Nanobody variants against Mini-ribonuclease 3

A cysteine near the C terminus of bacterial Mini-ribonuclease 3 marked the site, forming a hydrophobic patch with nearby leucines on an otherwise largely acidic surface. Nothing here was measured, and all structures and outcomes came from computational prediction.

Target sequence: MRETGHSSADPRLLSPLTLAFLGDAVYELCARQRIVDEGNRPVNEMHRRTVSLVNAGAQSGAFERISELLTDEELAVYKRGRNANASSVPKHADIADYRRATGVEALFGYLYIKGEIDRINQLFELANCAGEG

Starting nanobody, numbered sequentially along its chain: QLQLVESGGGLVQPGGSLRLSCEASGFTVSDNVMGWYRQAPGKQRELVAFIKRSGKTNYADSVKGRFTISRDNAKNTVYLQMNSLRPEDTAIYYCAAIFKLPTTAEYYWGKGTPVTVSS

In silico complex, binder last:
Amino acid sequence: MRETGHSSADPRLLSPLTLAFLGDAVYELCARQRIVDEGNRPVNEMHRRTVSLVNAGAQSGAFERISELLTDEELAVYKRGRNANASSVPKHADIADYRRATGVEALFGYLYIKGEIDRINQLFELANCAGEG
Amino acid sequence: QLQLVESGGGLVQPGGSLRLSCEASGFTVSDNVMGWYRQAPGKQRELVAFIKRSGKTNYADSVKGRFTISRDNAKNTVYLQMNSLRPEDTAIYYCAAIFKLPTTAEYYWGKGTPVTVSS
Repeated sequence: MRETGHSSADPRLLSPLTLAFLGDAVYELCARQRIVDEGNRPVNEMHRRTVSLVNAGAQSGAFERISELLTDEELAVYKRGRNANASSVPKHADIADYRRATGVEALFGYLYIKGEIDRINQLFELANCAGEG
Repeated sequence: QLQLVESGGGLVQPGGSLRLSCEASGFTVSDNVMGWYRQAPGKQRELVAFIKRSGKTNYADSVKGRFTISRDNAKNTVYLQMNSLRPEDTAIYYCAAIFKLPTTAEYYWGKGTPVTVSS
């Protein structure tokens, strides 16, 4: 996978919804890689496991685990995504979870365009640890 | 003058227990996110557990229910209680402090303490 984003685009100038658009794919790639690293499974099972990691509630919980680890720059990008006005929200979605998930995706999109692949992997690992609560 | 000193590693039989200690100096453990990582031969370093400033804990799936991270703020020390040890837990265990700075996040690592689980 190439580590560079758009050669003509500064990620600080992209809208947070544009960053989240890309970050959705980046976050899902991390999730799928983790599942593949666990070994072969029926494809339907791998899809179900992927959904369990990337749904809005899961991403919202993932943010709480890593929030203290974000730099000021990273936290600012997350907040831009969380605070962005989406034109539609799934009918039964928790609005707070949906907004926090958009923040997480914006952050991952931002880091990807900056080429911060090691940081993406590090944050994904910390974000998807099992908690005690 | 920051320092992390791990201790408590060694050789243990499967099913046994060890308690790792990480004594910090130059900073306060309760002001930072503290963690344990491990690196087995031929593998990349992986997260085992971390404790947030609030005291909330998180664990890798492979150790949840068997390992407990804790801290003693008076001794400025972080612990990893490892129970029901398995051969696959064999690794060098590293203490880490994660410093959040305004524009960067810096990991500070101890030198590691080896753990071998073998009959």

In this first baseline, binder Leu47 and Phe50 covered target Leu126 and Cys129, while binder Val33 and Ile98 met target Leu69. Basic CDR2 side chains faced target Glu64 and Glu68, and CDR3 ran past target residues 70 to 72.

The CDR3 swaps Thr104Pro and Tyr107Glu were predicted to be harmful. Thr104 had grazed target Thr71, and Tyr107 had rested on target Gln122. The variant could not be placed reliably, so its contacts offered no explanation.

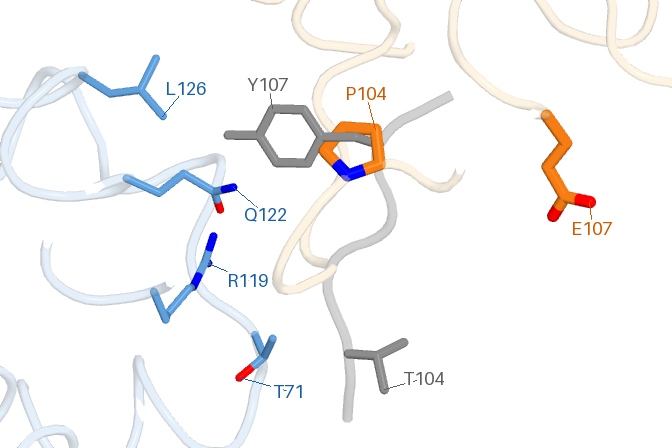
Tyr107Glu and Thr104Pro, laid onto the baseline pose near target Thr71 and Gln122, with old side chains gray, new ones orange and target residues blue. The close-ups each come from a single predicted structure, whose polar contacts are dashed; some don't hold up in repeat predictions, and the text doesn't count them.

Ile98Tyr with Pro102Tyr, also in CDR3, ranked worse. Ile98 had leaned on target Leu69, and Pro102 had shared a backbone hydrogen bond with target Asp72. Two added rings may have crowded the loop, but no dependable pose emerged to show it.

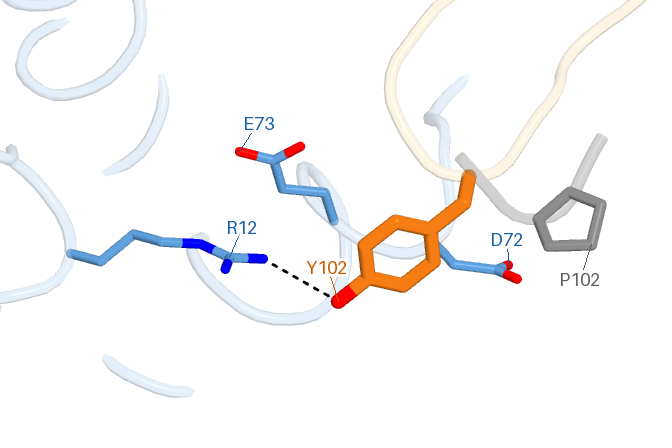
Pro102Tyr beside target Arg12, Asp72 and Glu73.

Arg53Asn in CDR2 and Ala105Trp in CDR3 were together expected to reduce affinity. Asparagine lacked the charge behind Arg53's salt bridge to target Glu68, and tryptophan added bulk where alanine had skimmed target Leu69, Thr71 and Arg119. The pose was again uncertain, and either swap could have been responsible.

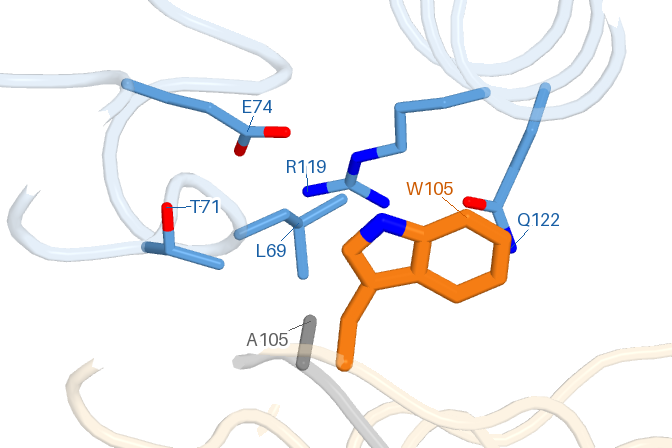
Ala105Trp among target Leu69, Thr71 and Arg119.

Ser54Asn in CDR2, paired with Tyr107Asn, was predicted to be harmless, and the baseline stayed. Asn54 found no steady partner where serine had brushed target Glu68, while Asn107 replaced ring packing on target Gln122 with a hydrogen bond. New packing elsewhere may have offset the loss of binder Pro102's backbone bond to target Asp72.

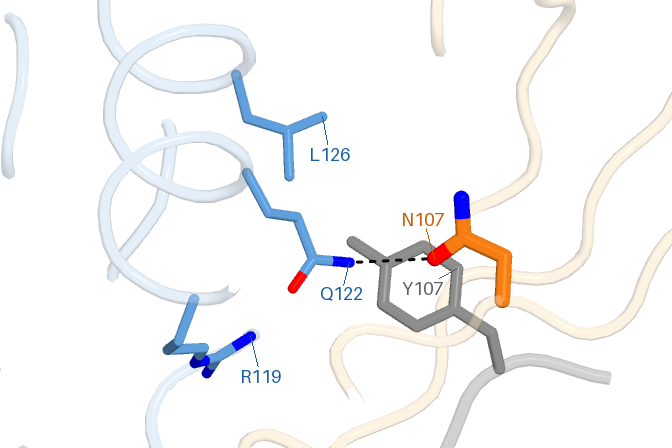
Tyr107Asn with target Arg119, Gln122 and Leu126.

A variant combining Asn58Tyr in CDR2 with Ile98Tyr ranked about level and was not kept. Tyr58 preserved the contact with target Arg65, reached Gly131 and hydrogen bonded to Glu64. Tyr98 stayed against target Leu69, adding hydrogen bonds to its backbone and to Arg119, while binder Lys100 slipped off target Thr71. The extra contacts brought no net predicted gain.

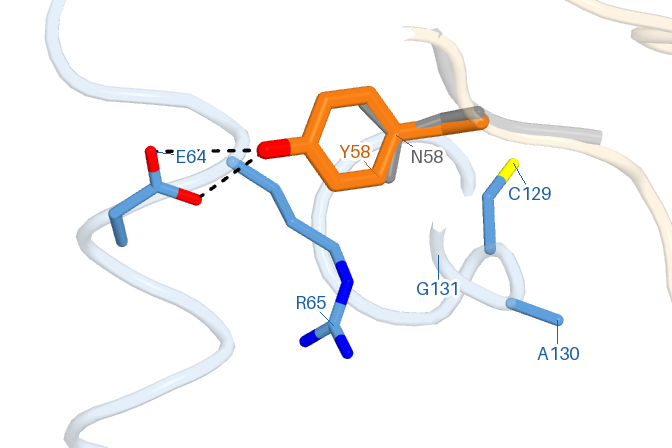
Asn58Tyr near target Glu64, Arg65 and Gly131.

Pro102Arg alone left predicted affinity about unchanged, so the starting design remained the baseline. The backbone bond to target Asp72 persisted and was joined by one to Glu73. Despite these acidic neighbours, the arginine formed no salt bridge.

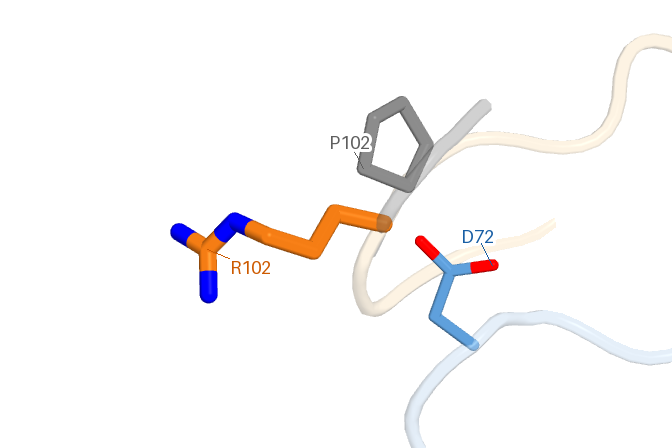
Pro102Arg next to target Asp72.

Leu101Gly together with Pro102Arg ranked far better and became the baseline. Leu101 had only brushed target Thr71 and Asp72, whereas Gly101 bonded to Asp72 backbone to backbone, alongside Arg102's bonds to target Asp72 and Glu73. Since arginine alone had been neutral, glycine made the difference, at least in this pairing. Having no side chain, it probably let CDR3 bend close to the target's main chain.

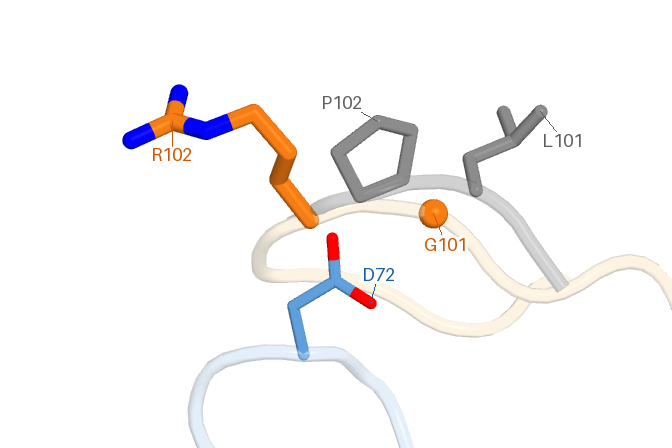
Leu101Gly and Pro102Arg at target Asp72.

The CDR2 pair Phe50Leu and Arg53Leu was expected to reduce affinity sharply. Phe50 had spanned target Leu126 and Cys129, but leucine reached only Leu126. Leu53 retained the backbone hydrogen bond to target Glu68 without the salt bridge, and binder Lys64 lost its bond to target Gly131. Thinner hydrophobic cover and the missing charge were both plausible causes.

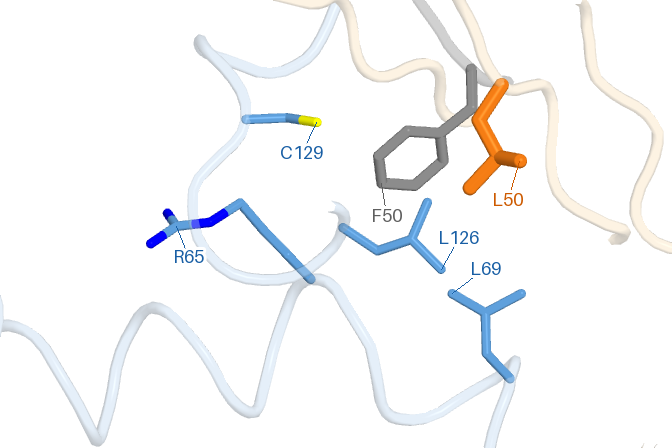
Phe50Leu facing target Arg65, Leu69, Leu126 and Cys129.

Arg53Lys with Tyr107Ile was predicted to be helpful, and both were carried forward. Lys53 kept the backbone bond to target Glu68 and traded the salt bridge for packing, while Ile107 scarcely reached target Gln122. Elsewhere, binder Phe50 gained contact with target Arg65, and binder Ile98 with target Leu126. The smaller side chains may have let the interface settle, though neither could be credited alone.

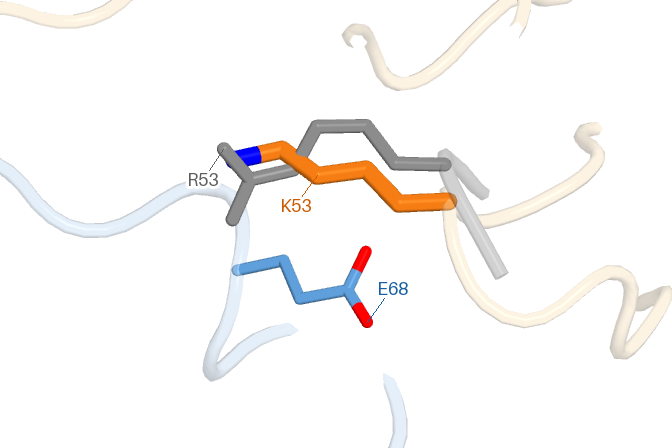
Arg53Lys beside target Glu68.

Lys53His and Asn58Phe ranked worse than this new baseline. His53 met target Glu68 as lysine had, and Phe58 added target Gly131 to the existing Arg65 contact. The contacts did not explain the decline, although a mostly neutral histidine might suit this acidic spot less well.

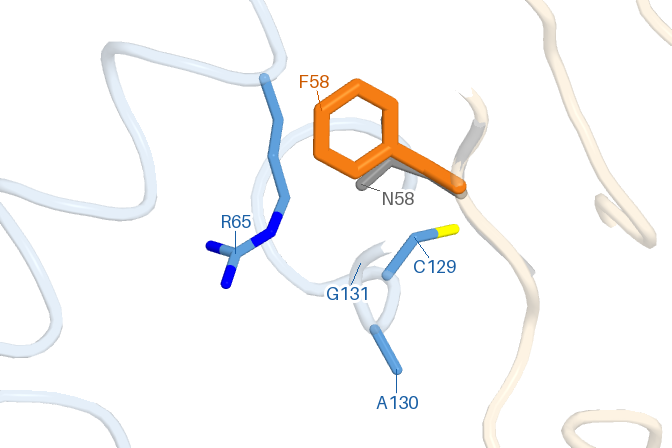
Asn58Phe with target Arg65, Cys129, Ala130 and Gly131.

The single CDR3 swap Lys100Ile was predicted to be very harmful. Lysine had lain along target Leu69, Leu70 and Thr71, hydrogen bonding to the Leu70 backbone and forming a salt bridge with Asp72. Isoleucine kept only the packing on Leu69 and Thr71, and binder Ile98 lost its own contact with target Leu69. The position appeared to need both lysine's long carbon stem and its charged tip.

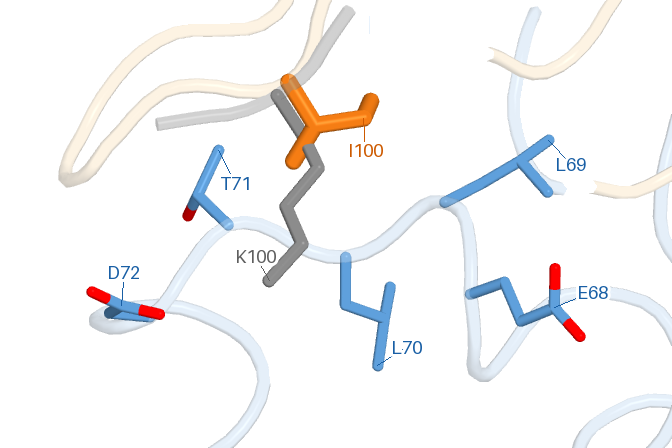
Lys100Ile along target Leu69, Leu70, Thr71 and Asp72.

With Lys53Arg and Gly101Ser, the design ranked far worse. Arg53 reproduced lysine's contacts with target Glu68, but Ser101 lost the backbone bond to target Asp72. This suggested that even a small side chain at 101 disturbed the loop, although the arginine may have shared the cost.

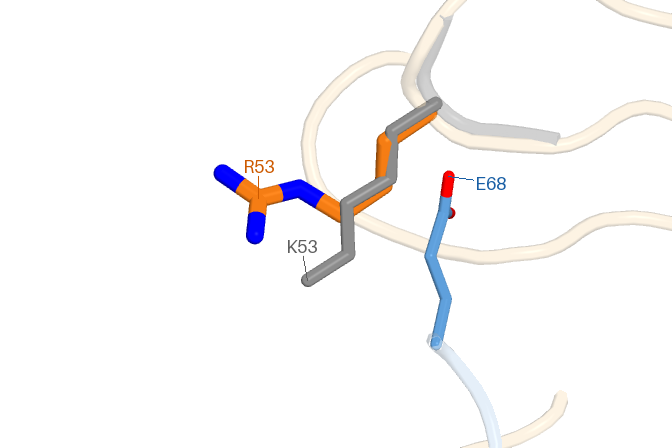
Lys53Arg against target Glu68.

Ile107Thr was expected to enhance affinity and entered the baseline. Threonine, branched like isoleucine but bearing a hydroxyl, turned a glancing contact with target Gln122 into a hydrogen bond, while binder Phe50 lost its packing on target Arg65. The new bond probably helped. Asn107 had also bonded to target Gln122 without a gain, but alongside another swap and on an earlier CDR3.

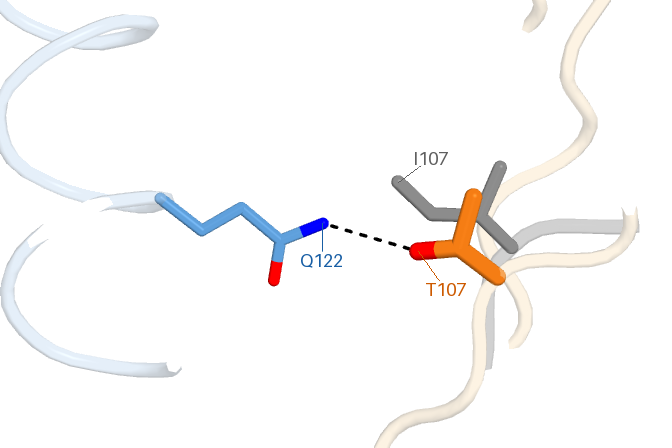
Ile107Thr opposite target Gln122.

Gly101Gln plus Arg102Thr was predicted to be harmful. Like leucine and serine before it, Gln101 made no backbone bond to target Asp72. Thr102 preserved the main-chain bonds to target Asp72 and Glu73 but lacked arginine's packing on Asp72, so both swaps may have contributed.

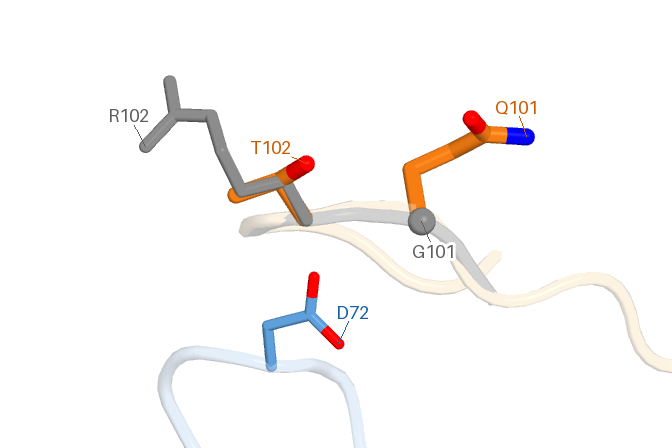
Gly101Gln and Arg102Thr near target Asp72.

Ser54Phe with Thr104Ile ranked far worse. Before and after, binder position 54 only grazed target Glu68, and position 104 only grazed target Thr71. The contacts left the drop unexplained, though hydrophobic groups may have been ill suited to this polar rim.

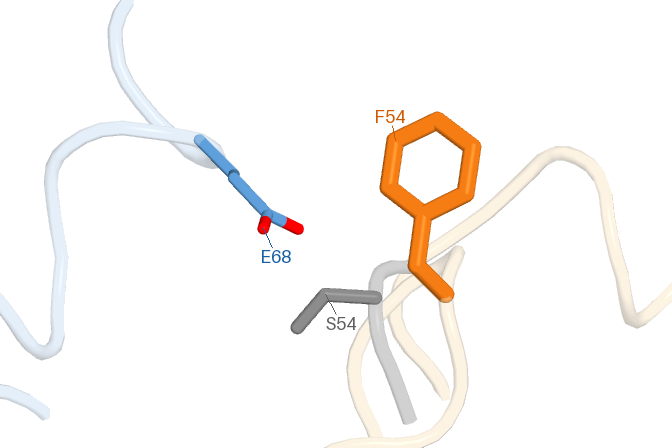
Ser54Phe beside target Glu68.

The best design overall carried Arg53Lys, Leu101Gly, Pro102Arg and Tyr107Thr. It ranked far better than the start, and its interface was predicted with confidence.

Final sequence: QLQLVESGGGLVQPGGSLRLSCEASGFTVSDNVMGWYRQAPGKQRELVAFIKKSGKTNYADSVKGRFTISRDNAKNTVYLQMNSLRPEDTAIYYCAAIFKGRTTAETYWGKGTPVTVSS

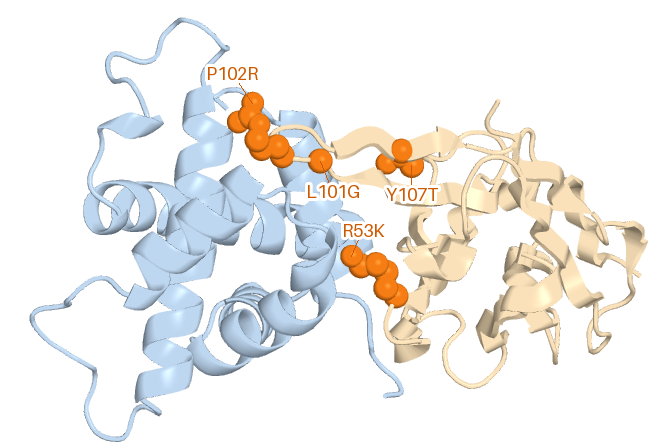
The whole final complex, with the target pale blue, the binder pale orange and side chains that differ from the start as orange spheres.

For this target, the predictions favored a CDR3 that paired its backbone with target Asp72 and Glu73, using glycine at 101 and a long, positively charged lysine at 100. Arginine fitted at binder position 102 without helping on its own, and a small, polar threonine at 107 suited target Gln122. The favored design also kept hydrophobic Val33, Leu47, Phe50 and Ile98 over target Leu69, Leu126 and Cys129, with lysines at 52, 53 and 56 facing target Glu64 and Glu68. The backbones of binder Thr57 and Tyr59 held the target's C-terminal tail.

The predictions argued against a short hydrophobic residue at binder position 100. On the less direct evidence of paired swaps, they also disfavored a side chain at 101, a smaller residue at 50, loss of charge at 53, and hydrophobic groups at 54 and 104.